The target is the bacterial ribonuclease VapC: MTPDVNVLVAAFRSDHPHHIVARPWLEQAVAAVSSGTTLTVMPMVVASFLRLVTSPRIFRSPTPIEQAVDFVDALLAVPGVQLMELGSEWPRLRRLCLDKQFAGNLLPDAWLAAAVVHSGEHLVSFDRDFRKSINRAHFTLLEASA

The starting antibody Fv, numbered sequentially along each chain: VH: EVKLLESGPGLVQPSQTLSLTCTVSGFQYAFLEDSWVRQPPGKGLEWIAAITDRGSTSYNSALKSRLSINRDTSKSQVFLKMNSLQTEDTAIYFCTRSVWRTGLRYWGPGTMVTVSS VL: DIQMTQSPPSLSASLGDKVTITCQASQDINKFLAWYQQKPGKAPRQLIRYISMLNLGTPSRFSGSGSGRDFSFSISNVASEDIASYYCLQFYSGYTFGAGTKLEIK

Predicted structure:
């Protein structure tokens, strides 16, 4: 399975409104890798994570870049966690864009959706809009706690 | 960027309790663990205690009966108490921070504690 | 508790030499091993983590290797600024430092 950027940001930042849900999810996902499940990290998710947690426009006390990189390095150091190699998903991204007429700020999510579908991965996200582009067999919506 | 700064009494008498404070940045992040490490003059490094961002504590088993580590997130502070001080507890005491399984990554400059009558 | 056996306790090297320091863990610690440099009067600095991953600012003449229980740290082309004490650290379960190695330049 693979987490969307909103799951990683929420797990990492204790001041994020979804922290209580996201952190246990990430901890359990990492623990399950030792028992044979896989955890895959998408490169565009890493880039967005680093951008978001270091931004003073988003967080009053943004994460220093060195600590944000330390977290990513620690995640990728877990045996069985892997950074996905991408590029071959372009035909699927092209099809999504033409079929859905995506523009502007919708395109980054379209890329992630194309990568998930192309690789046969399972996406975990707080964003229900991924149900429009990813079959529910390959998508889990995390809900904020009731 | 990451800042850790130790403060303590400098000189303490045997049998008394040591109280150290570390001012640390960043309790707004998850996956953090702050530790105390000491170094007697001319000797090696010894890890003594840690506390996580969730408040979970761990101690060097040889020293555990004399140690207490606590934190105050509202003041960005971590505290170490060590009871029943002896002259062998004379050391530089360092505060360190780990980001999730990165080892002891970030270090303060240390504070010298001398245990002498 | 995990013990770390570091050797040698001291090294004397000439400029340009290659030196090697070893650490052995009392059990398998996976990849959770780091190496530290401490110059006199200063706090330790992490040079390497995860056996072989150089931290930012660590010169490429420093290297780490090993697996499981047996680990090595090497400095190729030793320079005068490398005069320091060096420590391994396991961080698989708790934290344990090796006893340290003093490097001197003759």

All structures and effects described here are a model's predictions, plausible but unverified by experiment.

## VH Val99Ile

VH Val99, in CDR-H3, rests against target Gln67, Asp70 and Phe71. Would you expect the Val99Ile variant to bind less or more avidly than the starting design?

More avidly, by prediction, and it becomes the running best. Isoleucine keeps the Gln67 and Phe71 contacts, while VH Tyr106 gains a hydrogen bond to target Gln67. The extra carbon may improve the fit against this helix.

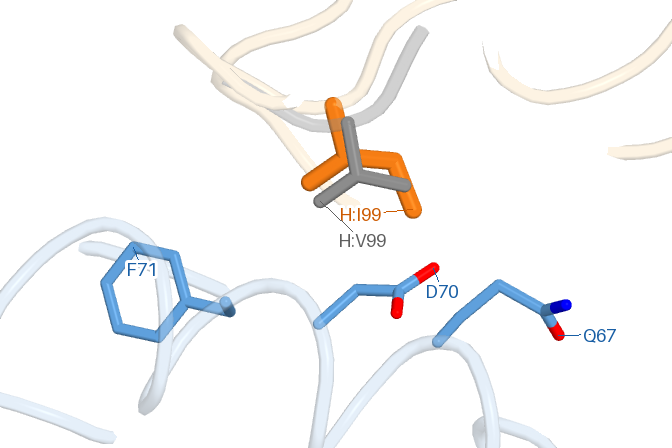
VH Val99Ile, with the old side chain gray, the new one orange, and target Gln67, Asp70 and Phe71 blue. Here and below, any dashes link polar atoms that lie close in one sampled model; the text goes by what most predictions agree on, which may be fewer bonds.

## VH Gln28Asn and Ser58Thr

The backbone of VH Gln28, in CDR-H1, hydrogen-bonds to target Arg13 and Ser14; VH Ser58, in CDR-H2, has no lasting contact. How do Gln28Asn and Ser58Thr look for binding?

Unremarkable, with predicted binding about unchanged, so neither is kept. The asparagine bonds to target Arg13, Ser61 and Thr63 but releases Ser14, perhaps an even trade. The threonine stays unengaged.

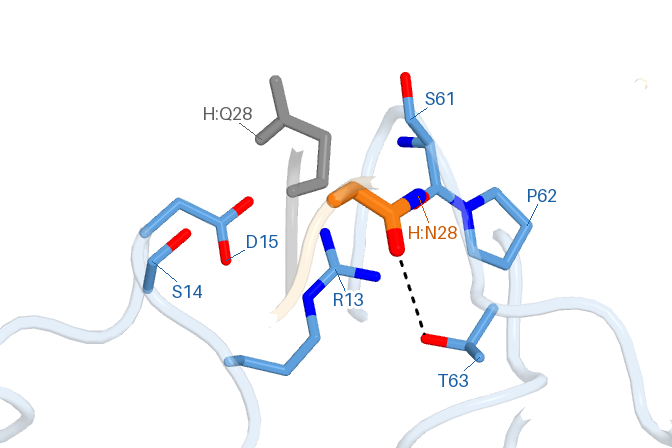
VH Gln28Asn beside target Arg13, Ser14, Ser61 and Thr63.

## VH Trp100Tyr and Tyr106Ala, VL Tyr50Leu

In CDR-H3, VH Trp100 covers target Val30, Phe71, Ala74 and Leu75, and VH Tyr106 hydrogen-bonds to target Gln67 and Asp70. VL Tyr50, in CDR-L2, meets target Asp73 and Ala77. Do Trp100Tyr, Tyr106Ala and Tyr50Leu weaken or strengthen binding?

They weaken it in the model and are dropped. The new tyrosine retains most of tryptophan's contacts, but alanine and leucine only graze the target. Lost hydrogen bonds and packing could both contribute.

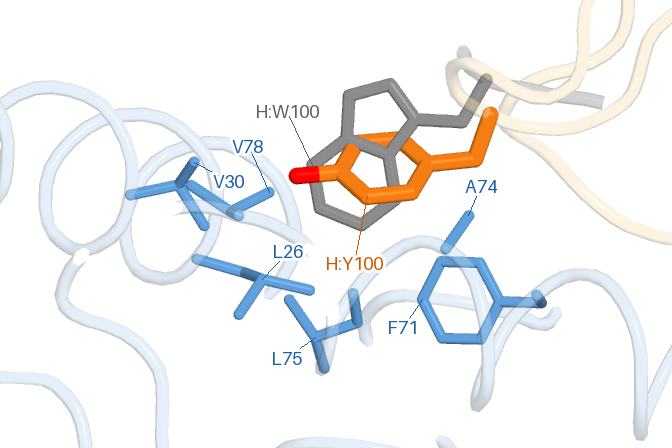
VH Trp100Tyr beside target Val30, Phe71, Ala74 and Leu75.

## VH Asp53Asn and Tyr106Phe, VL Arg49Val

VH Asp53, in CDR-H2, forms a salt bridge with target Arg23, and framework VL Arg49 bridges to target Asp70 and Asp73. VH Tyr106 bonds to target Gln67 and Asp70. Are Asp53Asn, Tyr106Phe and Arg49Val together favourable or unfavourable?

Strongly unfavourable, as computed, and the running best stands. The model cannot place this variant reliably, so its contacts are unknown. Removing two paired charges and a hydroxyl is a plausible cause.

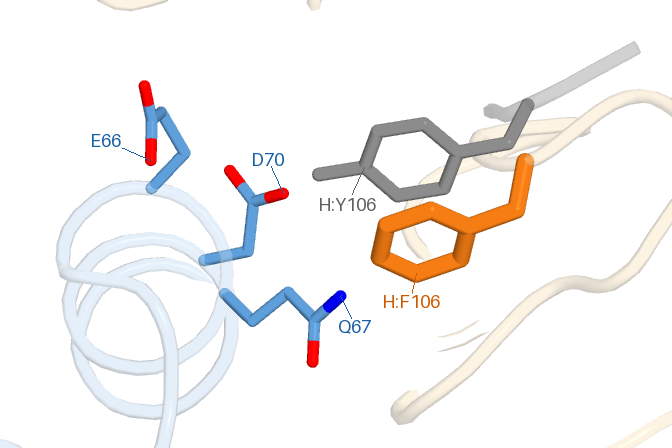
VH Tyr106Phe with target Glu66, Gln67 and Asp70.

## VH Ala30Leu, Arg101Asn and Tyr106Phe

VH Ala30, in CDR-H1, shares a backbone hydrogen bond with target Phe12 and touches Arg23. VH Arg101, in CDR-H3, brushes target Ala74, and VH Tyr106 bonds as before. With Ala30Leu, Arg101Asn and Tyr106Phe, does the antibody bind less or more avidly?

Far less avidly, the model predicts, so none is kept. Leucine adds target Ala11 and His19, but asparagine has no stable partner, phenylalanine loses the hydroxyl's bonds, and VH Gln28 releases target Ser14. Either the missing hydroxyl or a crowded CDR-H1 could be responsible.

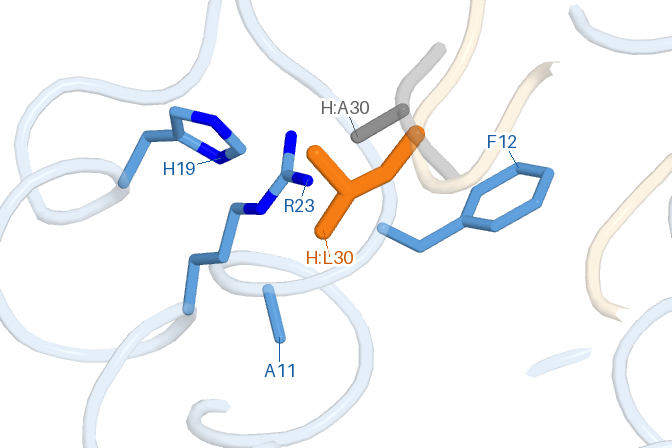
VH Ala30Leu among target Ala11, Phe12, His19 and Arg23.

## VH Gln28Asn

VH Gln28 still holds target Arg13 and Ser14 through its backbone. How does Gln28Asn look alone?

Unremarkable: computed binding holds about level, and the running best stays. Asparagine's backbone also bonds to both residues, which probably explains why shortening the side chain matters little.

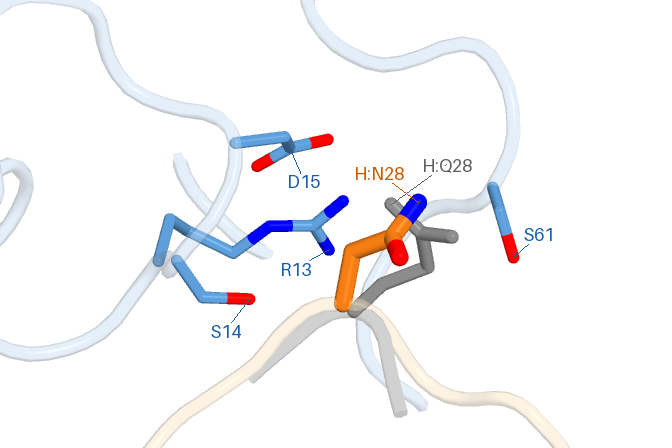
VH Gln28Asn near target Arg13, Ser14, Asp15 and Ser61.

## VH Tyr29Leu and Arg105Lys, VL Arg49Ile

VH Tyr29, in CDR-H1, lies against target Phe12, Thr63 and Gln67. VH Arg105, in CDR-H3, pairs with target Glu66 and Asp70, and VL Arg49 with target Asp70 and Asp73. Do Tyr29Leu, Arg105Lys and Arg49Ile weaken or strengthen binding?

They weaken predicted binding and are set aside. Leucine still touches target Phe12 and Thr63, and lysine preserves both salt bridges, but isoleucine makes no lasting contact. The lost VL charge is the likeliest cause, though it is not tested alone.

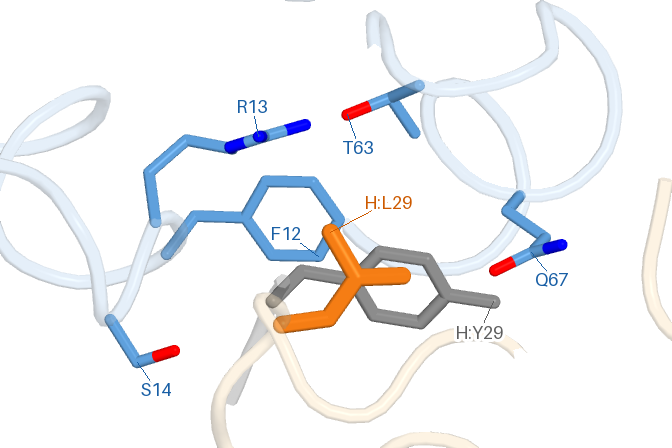
VH Tyr29Leu beside target Phe12, Arg13, Thr63 and Gln67.

## VH Gln28Asn and Trp100Ile

VH Gln28 bonds to target Arg13 and Ser14, while VH Trp100 covers the hydrophobic patch around target Phe71. Would you call Gln28Asn with Trp100Ile favourable or unfavourable?

Favourable, by prediction, and both enter the running best. Asparagine bonds to target Arg13, Ser14 and Ser61, while isoleucine merely skims target Ala74. VH Tyr29 gains a hydrogen bond to target Gln67, and VH Arg101 reaches target Val78. Since Gln28Asn alone is neutral, the gain seems to need Trp100Ile, although the contacts do not clearly explain why.

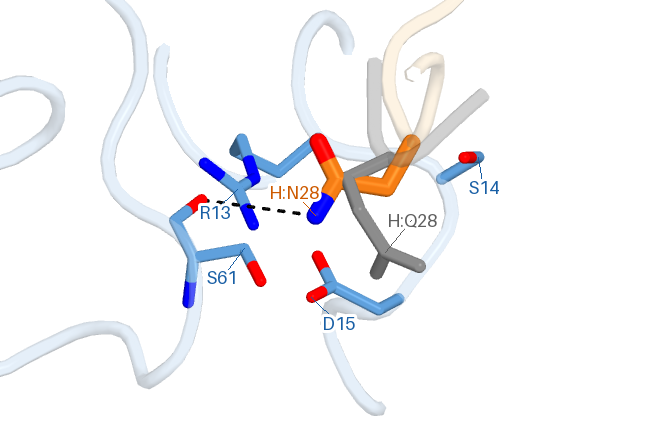
VH Gln28Asn with target Arg13, Ser14, Asp15 and Ser61.

## VL Phe32Tyr

VL Phe32, in CDR-L1, leans on target Ala77. Can you tell me whether the Phe32Tyr variant binds less or more avidly than the running best?

About equally avidly in the model, so phenylalanine stays. Tyrosine only brushes target Ala77, Val78 and Pro79, whose nonpolar side chains presumably offer its hydroxyl little.

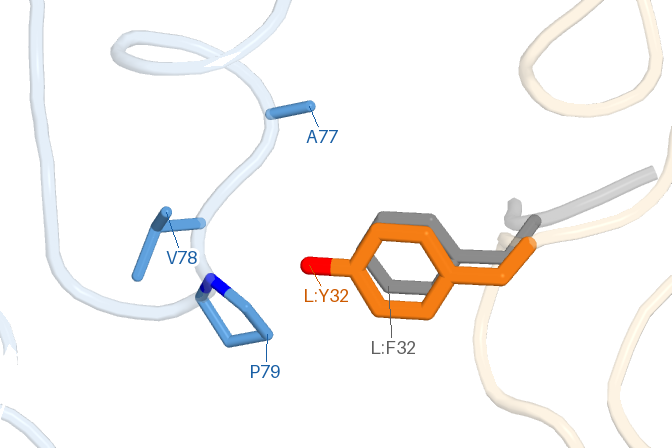
VL Phe32Tyr beside target Ala77, Val78 and Pro79.

## VH Arg105Glu, VL Lys31Arg and Tyr50Phe

VH Arg105 bridges to target Glu66 and Asp70. VL Lys31, in CDR-L1, touches target Ala77, and VL Tyr50 touches target Asp73 and Ala77. How do Arg105Glu, Lys31Arg and Tyr50Phe look?

Very poor; predicted binding deteriorates sharply, and all are discarded. Both VL replacements keep their contacts, but glutamate loses the salt bridges and puts a negative charge beside target Asp70. That reversal probably does most of the damage.

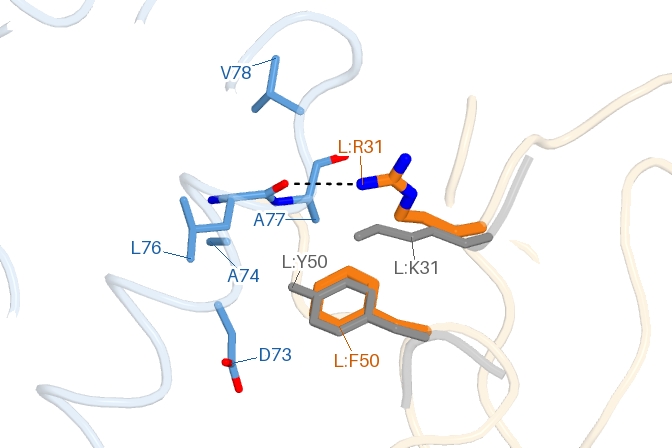
VL Tyr50Phe and Lys31Arg near target Asp73, Ala74 and Ala77.

## VH Asn28Ser and Tyr29Asn, VL Arg49Glu

VH Asn28 bonds to target Arg13, Ser14 and Ser61, and VH Tyr29 lies across target Phe12, Arg13, Thr63 and Gln67. VL Arg49 pairs with target Asp70 and Asp73. Do Asn28Ser, Tyr29Asn and Arg49Glu weaken or strengthen binding?

They greatly weaken it, as modelled, and the running best stands. The antibody shifts: serine disengages, asparagine keeps only target Phe12, and glutamate just grazes target Ala77. An acid probably suits the target's aspartates poorly, though the CDR-H1 losses may contribute.

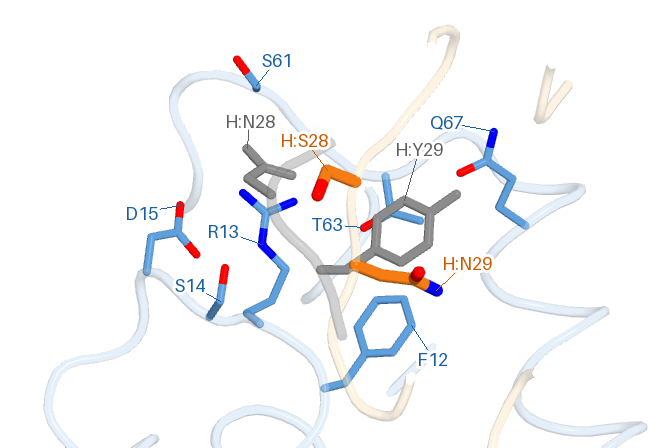
VH Tyr29Asn and Asn28Ser with target Phe12, Arg13, Ser14, Ser61 and Gln67.

## VH Asn28Asp and Ile100Phe

VH Asn28 bonds to target Arg13, Ser14 and Ser61, while VH Ile100 hardly reaches target Ala74. Is Asn28Asp with Ile100Phe favourable or unfavourable?

Neither; the prediction is neutral, and they are not kept. Phenylalanine covers target Val30, Phe71, Ala74, Leu75 and Val78. Aspartate bonds to target Ser14 and Ser61 but sits near the like-charged Asp15. Repulsion may cancel better packing, or filling this patch may simply add little.

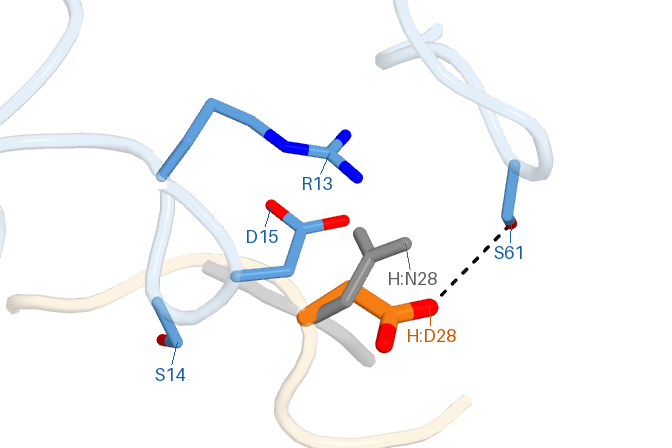
VH Asn28Asp beside target Arg13, Ser14, Asp15 and Ser61.

## VH Tyr29Ser and Arg101Lys, VL Leu56Val

VH Tyr29 contacts target Phe12, Arg13, Ser14, Thr63 and Gln67. VH Arg101 touches target Val78, and VL Leu56, in CDR-L2, touches target Glu66. With Tyr29Ser, Arg101Lys and Leu56Val, is binding less or more avid?

More avid, by prediction, and all three join the running best. Serine keeps only target Phe12, lysine brushes target Ala74, and valine has no stable contact. However, new hydrogen bonds link the VH Gly26 backbone to target Gln67, and VH Asn28 to the target Pro62 backbone. A smaller residue may let CDR-H1 resettle, but no replacement can be credited alone.

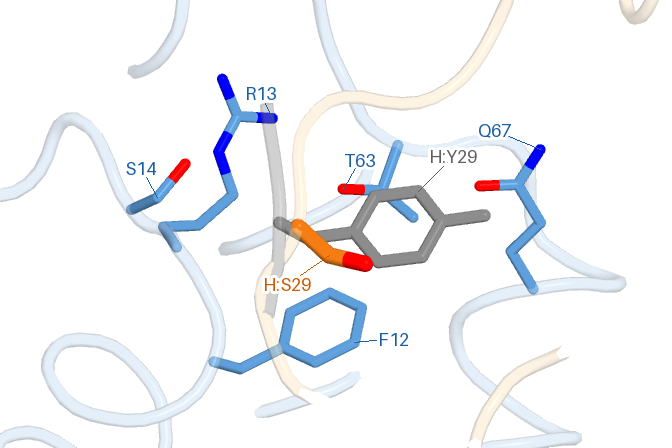
VH Tyr29Ser among target Phe12, Arg13, Ser14, Thr63 and Gln67.

## VL Met53His

VL Met53, in CDR-L2, now makes only glancing contact with target Asp73. How does Met53His look for binding?

Unremarkable, with computed binding about the same, so methionine stays. Histidine finds no lasting partner, suggesting that this position contributes little.

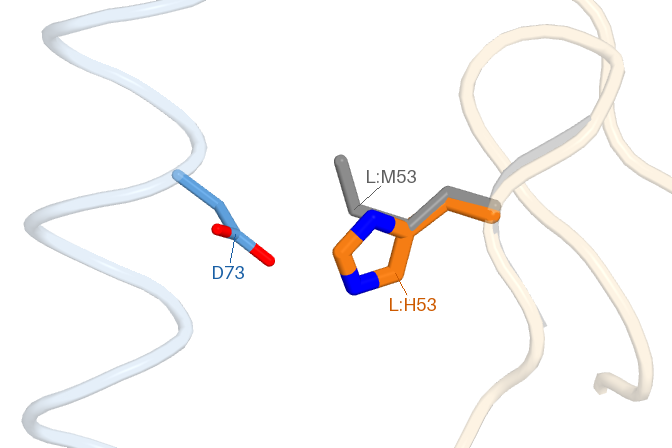
VL Met53His near target Asp73.

## What the predictions favour

The overall best carries VH Gln28Asn, Tyr29Ser, Val99Ile, Trp100Ile and Arg101Lys with VL Leu56Val, and is predicted to bind far better than the start.

Its sequence: VH: EVKLLESGPGLVQPSQTLSLTCTVSGFNSAFLEDSWVRQPPGKGLEWIAAITDRGSTSYNSALKSRLSINRDTSKSQVFLKMNSLQTEDTAIYFCTRSIIKTGLRYWGPGTMVTVSS VL: DIQMTQSPPSLSASLGDKVTITCQASQDINKFLAWYQQKPGKAPRQLIRYISMLNVGTPSRFSGSGSGRDFSFSISNVASEDIASYYCLQFYSGYTFGAGTKLEIK

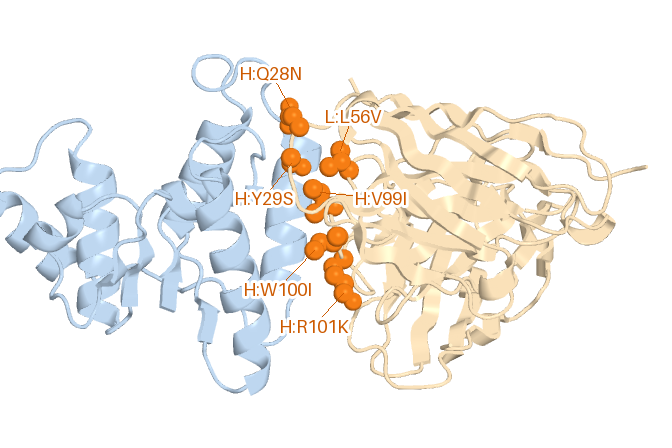
The final complex, with the target pale blue, the antibody pale orange and the replaced side chains as orange spheres.

The predictions favour positive charges at VH 105 and VL 49, facing the target's acidic helix at Asp70 and Asp73, with a hydrogen-bonding tyrosine at VH 106. Isoleucine suits VH 99, and aromatic VL Phe32 and Tyr50 cover target Ala77. Elsewhere, VH Asp53 and Arg54 pair with target Arg23 and Glu27, and VH Phe31, never replaced, packs broadly around target Phe12 and Phe71.

In CDR-H1, the favoured combination is compact: VH Asn28 for hydrogen bonds, with small VH Ser29 and Ala30 at target Phe12. Neither VH 29 nor VH 100 needs a large aromatic side chain, so more contact need not mean better predicted binding.

The predictions argue against acids at VH 105 or VL 49, neutralising VL Arg49, and removing the VH Tyr106 hydroxyl, although each warning is inferred from variants with several replacements.